# Reshaping a minibinder against an Entotheonella VOC domain protein

The starting design is a 63-residue minibinder that has no well-defined position on its target, a VOC domain-containing protein from Entotheonella.

The target, possibly one domain of the full protein: MTVTVHAYISVTDLERGIAFYGQALGLSLRRRLDDDWAELDGASVPIFLLVRDRDPQSAGWTVHLDFLTDDLEASERRAREAGAELVREFQARVWGRMANMMDPFGNPFDLIEMAPGGYDRIQYPKQSG

The starting binder: SLLADLPSDQAIAIVIDDDIVVIEKDEDGNPQVDYSMEDFFFPKKEGSYSLEEVVREVDERLQ

Every structure and every effect on binding described here is a computed prediction, not a measurement. Each mutant is made from the best design so far, the incumbent, and compared with it. Replacements are always in the binder.

## 1. S8L/V33L

S8L/V33L comes out about level with the starting design by the score. It puts leucine at a loop position and in the third strand, but neither design settles reliably on the target, so there are no contacts to interpret. The starting design remains the incumbent.

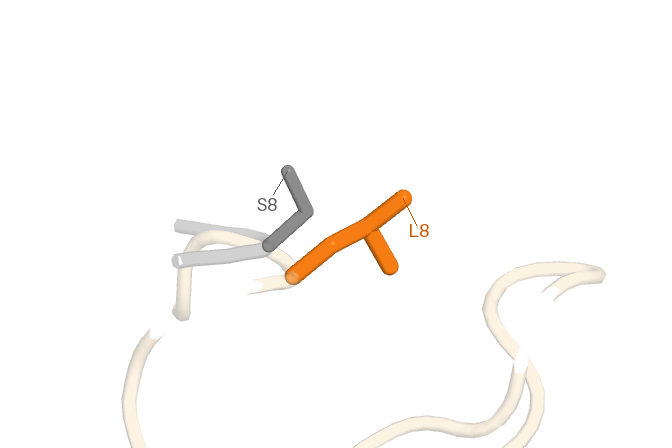
S8L, with the old side chain gray and the new one orange; target residues, blue in these close-ups, are too distant to be drawn here. Dashes in these pictures mark polar contacts in a single prediction; only those that persist from model to model count as bonds in the text.

## 2. E60A

E60A is superior by the score and becomes the incumbent. The binder now takes up a definite position, with the backbone of A60, in its helix, hydrogen-bonded to target S128. That bond needs no particular side chain, so the benefit may come from shedding glutamate's charge or bulk, or from alanine's preference for helices.

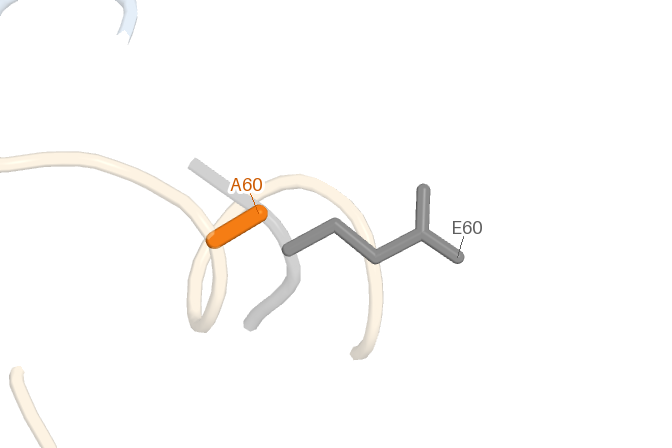
E60A, with no target residue near enough to be drawn.

## 3. L6Y/D9N

By the score, L6Y/D9N is far inferior. In the incumbent, binder L6 only grazes target Q123, while D9 holds target R121 through a salt bridge and a backbone hydrogen bond. The mutant cannot be placed with confidence. Neutral asparagine cannot keep the salt bridge, which is a plausible cause, although the tyrosine may also contribute.

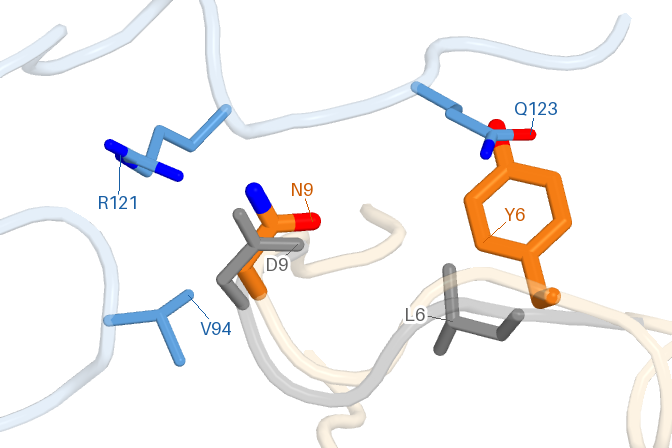
D9N and L6Y laid onto the earlier design's pose, with target V94, R121 and Q123.

## 4. I12V

I12V proves inferior by the score. Binder I12, in the first strand, rests against target P125, and with valine there the docking becomes uncertain. Both side chains are β-branched and suit a strand, so isoleucine's extra carbon probably matters for reaching the proline ring or for the binder's own packing.

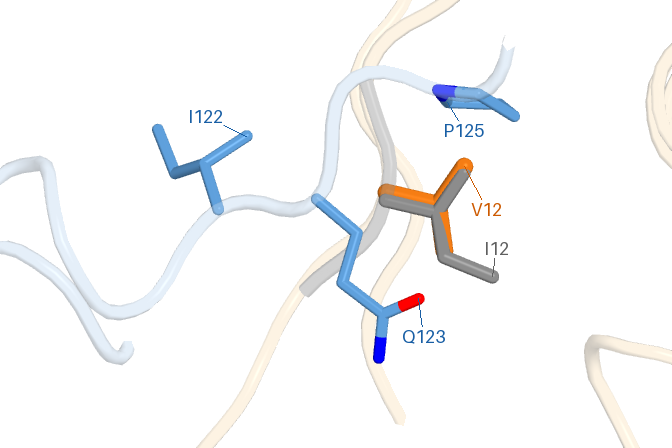
I12V beside target I122, Q123 and P125.

## 5. I14V/L62R

The pair I14V/L62R is superior by the score, and both replacements are carried forward. In the first strand, I14 brushes target L33 and P125, whereas valine brushes only L33. Near the binder's C terminus, arginine keeps the main-chain hydrogen bond to target K126 but gives up leucine's packing against target S128.

Next door, binder R61 gains contact with target K126. A better-seated tail could explain the result, but neither replacement can be credited alone.

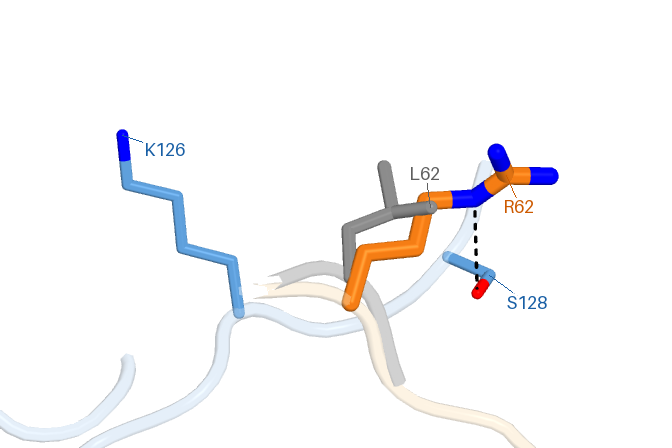
L62R with target K126 and S128.

## 6. K44R

K44R leaves the design inferior by the score and is not kept. Neither lysine nor arginine at this loop position makes a lasting contact with the target. Elsewhere, binder E38 gains packing against target L50, but binder D34 loses its hydrogen bond to target W95, and binder S36 comes off target F90. The cost looks indirect, perhaps arising from a shift of the loop.

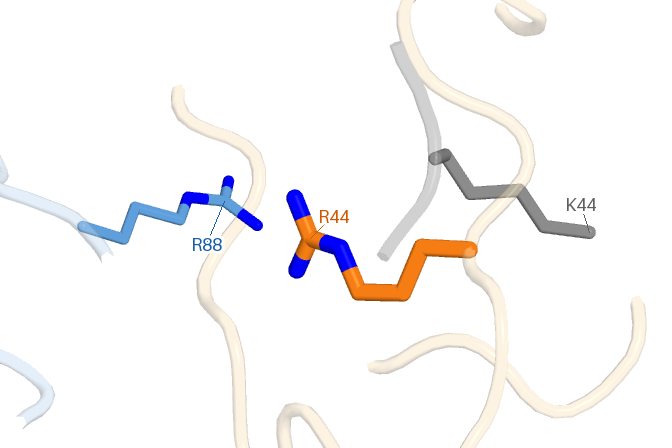
K44R with target R88.

## 7. V14W

V14W is inferior by a wide margin on the score. Valine makes only glancing contact with target L33, and with tryptophan the binder has no dependable placement. Since isoleucine and valine are both accommodated, the likely trouble is an indole too large for this strand position, crowding either the interface or the binder's fold.

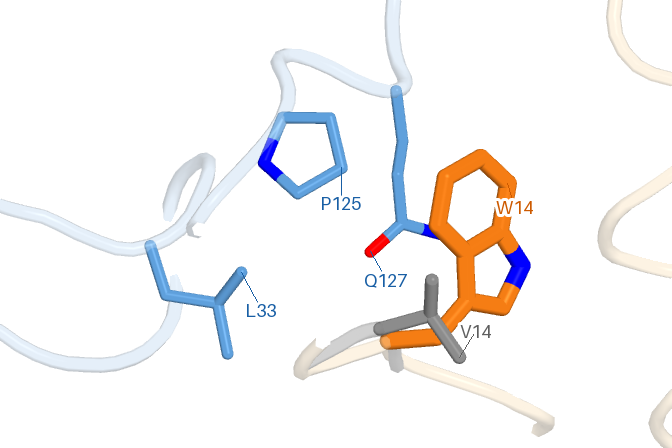
V14W with target L33, P125 and Q127.

## 8. D9P/A60T

With D9P/A60T, the design is far inferior by the score. The incumbent uses D9 to pair with target R121 and the backbone of A60 to bond to target S128; the mutant has no settled arrangement. Proline removes a charge and restricts the loop, while threonine suits a helix less well than alanine. Either could be responsible.

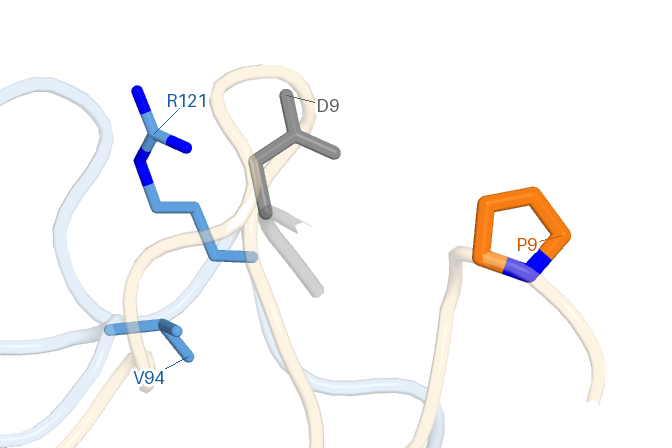
D9P laid onto the earlier design's pose, with target V94 and R121.

## 9. F41Y/R61T

The score rates F41Y/R61T greatly inferior, and the mutant's position on the target is unresolved. In the incumbent, F41 lies against target W61 and P108. Binder R61 forms a salt bridge with target D34, hydrogen-bonds to the backbone of target P125, and packs along P125, K126 and Q127.

Threonine has neither the reach nor the charge for that role, and tyrosine brings a hydroxyl into a largely nonpolar contact. Their effects cannot be separated here.

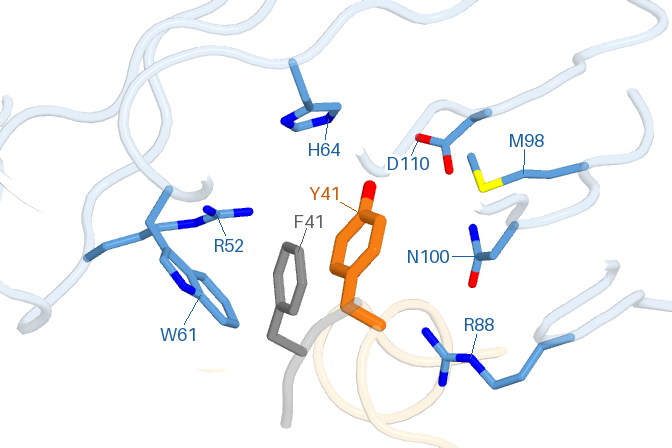
F41Y laid onto the earlier design's pose, among target residues including R52, W61, H64 and N100.

## 10. M37W/K44R

M37W/K44R is superior by the score, and the incumbent takes on both replacements. Methionine at binder loop position 37 touches target W95 and Y119. Tryptophan keeps both and adds the target's own W37 and I122, so its broad ring appears to fill this aromatic, hydrophobic patch more completely.

Binder R44 still has no stable partner on the target. Because K44R alone is inferior in the same background, the gain can be traced to M37W.

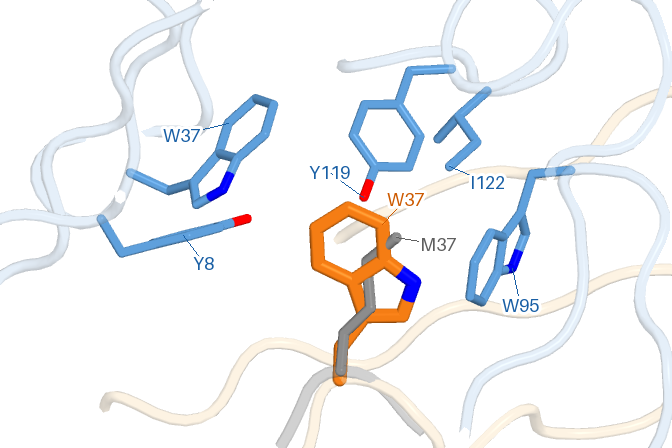
M37W among target Y8, W37, W95, Y119 and I122.

## 11. I20L

I20L turns out far inferior by the score. Both isomers, in the second strand, pack against target L33 and W37, so the local contacts do not explain it. Further away, binder Q10, V33 and S36 lose contacts with target R121, R93 and F90, respectively. Binder Y35 gains a backbone hydrogen bond to target R88, and binder S36 and W37 meet target M98. Possibly the altered branching changes how the whole sheet sits.

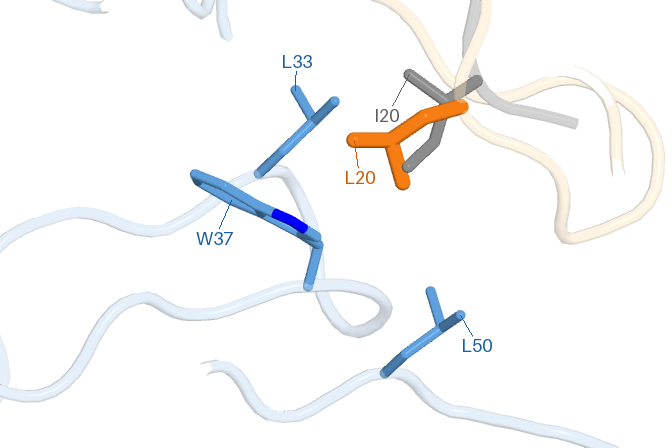
I20L with target L33, W37 and L50.

## 12. E38R/F41L

E38R/F41L, superior by the score, becomes the incumbent. Binder E38 scarcely reaches target R88, whereas R38 makes a backbone hydrogen bond to it, so this is not a matter of pairing charges. Leucine at 41 retains phenylalanine's contact with target P108 and adds target G60.

Binder F42 also gains packing against target S58, and binder I12 against target Q123. The loop seems to fit more closely, though either replacement could be the cause.

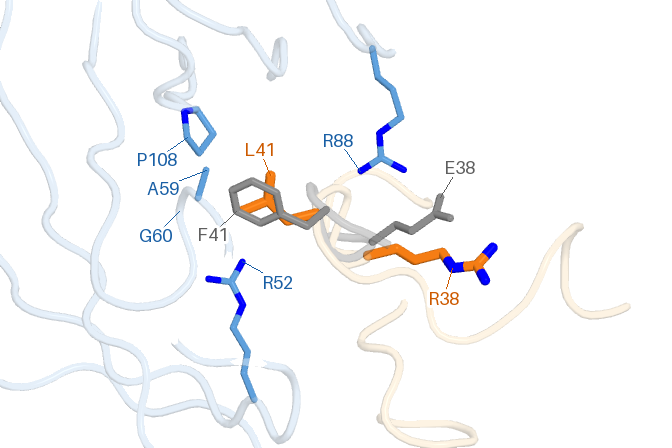
F41L and E38R with target R52, A59, G60, R88 and P108.

## 13. W37E/F40W

By the score, W37E/F40W is greatly inferior. Binder W37 nestles among target W37, W95, Y119 and I122, while glutamate merely skims W95 and M98. At binder position 40, tryptophan keeps phenylalanine's packing against target V87, R88, N100 and P108, adding M102 and a hydrogen bond to D110.

Backbone hydrogen bonds from binder V33 to target R93 and from binder A60 to target S128 are lost. Trading a large ring for a charge in a hydrophobic patch is the likelier problem, but F40W is not tested alone.

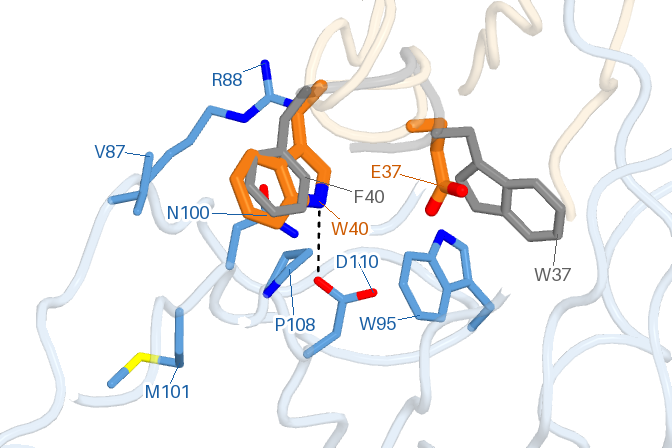
F40W and W37E with target residues including V87, R88, W95, P108 and D110.

## 14. V15S/R62L

V15S/R62L is inferior to the incumbent by the score. Serine in the first strand still touches target L33 and D34, and exchanges valine's packing against target D36 for a hydrogen bond. Leucine at 62 keeps the main-chain bond to target K126 and again contacts target S128.

Binder R44 gains a hydrogen bond to the backbone of target V51. However, binder I12 and A13 come off target Q123 and L33, and binder A60 loses its main-chain bond with S128. The new polar contacts apparently do not repay those losses.

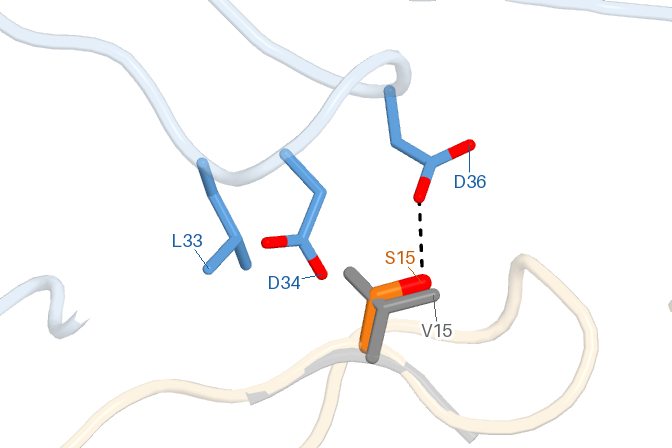
V15S beside target L33, D34 and D36.

## 15. L6Y/R62E

The score places L6Y/R62E as far inferior. Tyrosine makes fuller contact with target Q123 than leucine does, and glutamate keeps the main-chain bond to target K126 while leaning on target S128. Meanwhile, binder I12 loses Q123 and binder A60 loses its main-chain bond with S128. Each new contact may displace a more useful one, although the share of each replacement is unknown.

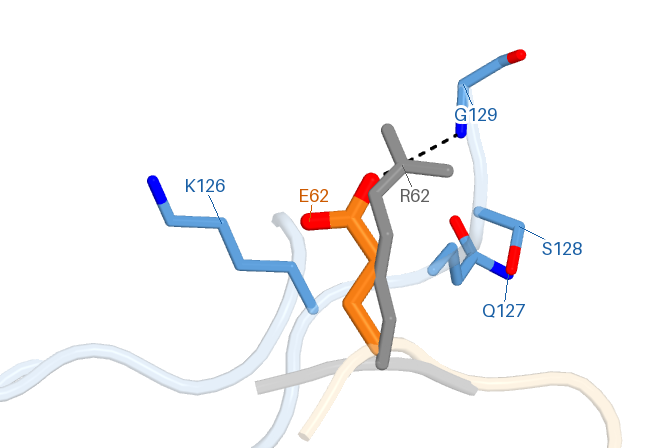
R62E with target K126, Q127, S128 and G129.

## 16. D34E/E57A

D34E/E57A is much inferior by the score. Binder D34, in the third strand, forms a salt bridge with target R93 and a hydrogen bond to target W95. Glutamate lies against target F90 and R93 but makes neither polar link, suggesting that one extra methylene misplaces the carboxylate.

In the helix, E57A removes a faint contact with target Q127 and may also matter. Binder A13, V33 and S36 lose their contacts with target L33, R93 and F90, respectively.

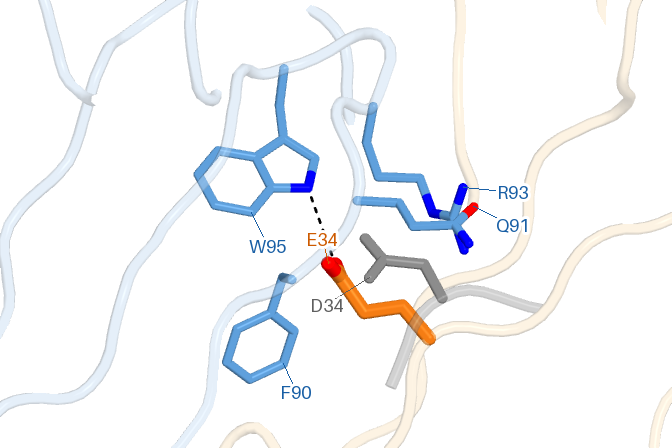
D34E with target F90, Q91, R93 and W95.

## 17. E24N/D34I

For E24N/D34I the result is also far inferior by the score, and no reliable complex emerges. In the incumbent's second strand, E24 lies along target R93 and V94 and hydrogen-bonds to the V94 backbone. Asparagine may be too short for this, and isoleucine at 34 cannot make aspartate's polar links. Together they remove two negative charges beside target R93, a plausible source of the damage.

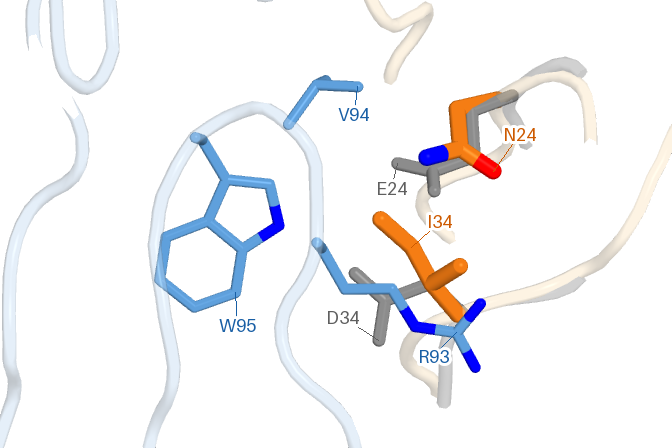
D34I and E24N laid onto the earlier design's pose, with target R93, V94 and W95.

## 18. A11P/I20L

A11P/I20L is inferior by a large margin on the score, and its docking is undefined. In the incumbent, A11 makes main-chain hydrogen bonds with target R121 and Q123, and I20 rests on target L33 and W37. Proline lacks an amide hydrogen and would be expected to disrupt that backbone pairing. Still, I20L alone is very costly in mutant 11, so proline's share is uncertain.

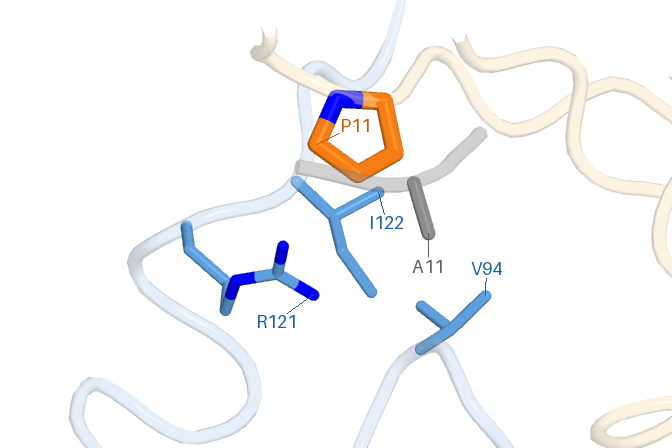
A11P with target V94, R121 and I122.

## 19. Q10A/D18N

Q10A/D18N proves far inferior by the score and is not kept. Alanine gives up glutamine's hydrogen bond to target Q123, leaving only light contact with target V94, R121 and Q123. D18N removes a negative charge close to target D36, but the asparagine finds no steady partner.

Binder L41 gains target H64, while binder V33, D34 and S36 lose links to target R93, W95 and F90. Any relief of repulsion seems to be outweighed.

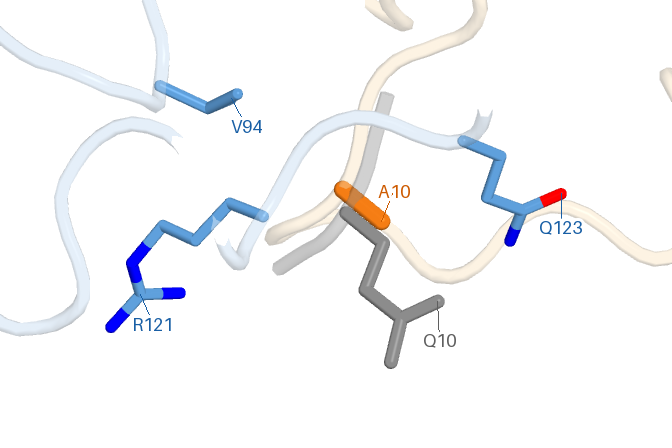
Q10A with target V94, R121 and Q123.

## The final design

The best design is mutant 12, which carries I14V/M37W/E38R/F41L/K44R/E60A/L62R. It is far superior to the start by the score, and its interface is predicted with confidence.

Its sequence: SLLADLPSDQAIAVVIDDDIVVIEKDEDGNPQVDYSWRDFLFPRKEGSYSLEEVVREVDARRQ

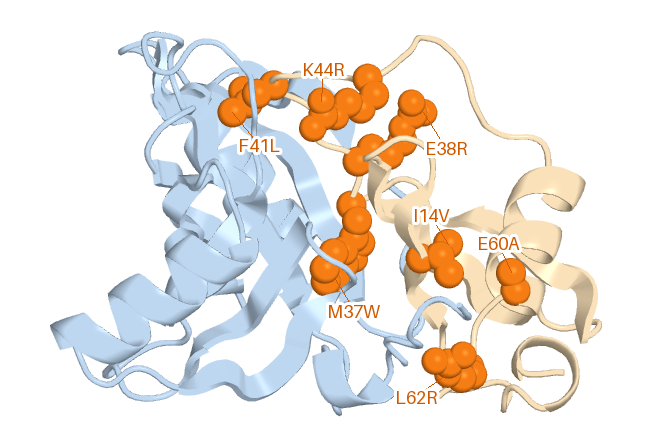
The whole final complex, with the target pale blue, the binder pale orange and the side chains that differ from the start as orange spheres.

## What this target wants from a binder

The predictions favor a large aromatic residue at binder position 37, against target W37, W95, Y119 and I122. The same loop presents further hydrophobic side chains: F40 to target V87, R88, N100 and P108, L41 to target G60 and P108, and F42 to target R52, S58 and W61. In the strands, isoleucine is preferred over valine at 12 and over leucine at 20, and the best design has compact valines at 14 and 15.

Around these, the favored design matches charges. Binder aspartates 9, 34 and 39 pair with target R121, R93 and R52, and binder R61 pairs with target D34. Binder Q10 and E24 add hydrogen bonds to target Q123 and V94. Support for these positions comes from modelled contacts and, for most, from double replacements.

Main-chain pairing also carries the modelled interface. Binder A11 and A13 run along target R121 to Q123, and binder A60 and R62 bond to target S128 and K126, with alanine preferred over glutamate at 60.

The predictions argue against tryptophan at 14. Less directly, they disfavor proline at 9 or 11, an acid at 37, a longer or nonpolar residue at 34, and loss of the charge at 9 or 61. Even conservative replacements deserve caution when they loosen the hold of binder V33, D34 and S36 on target R93, W95 and F90.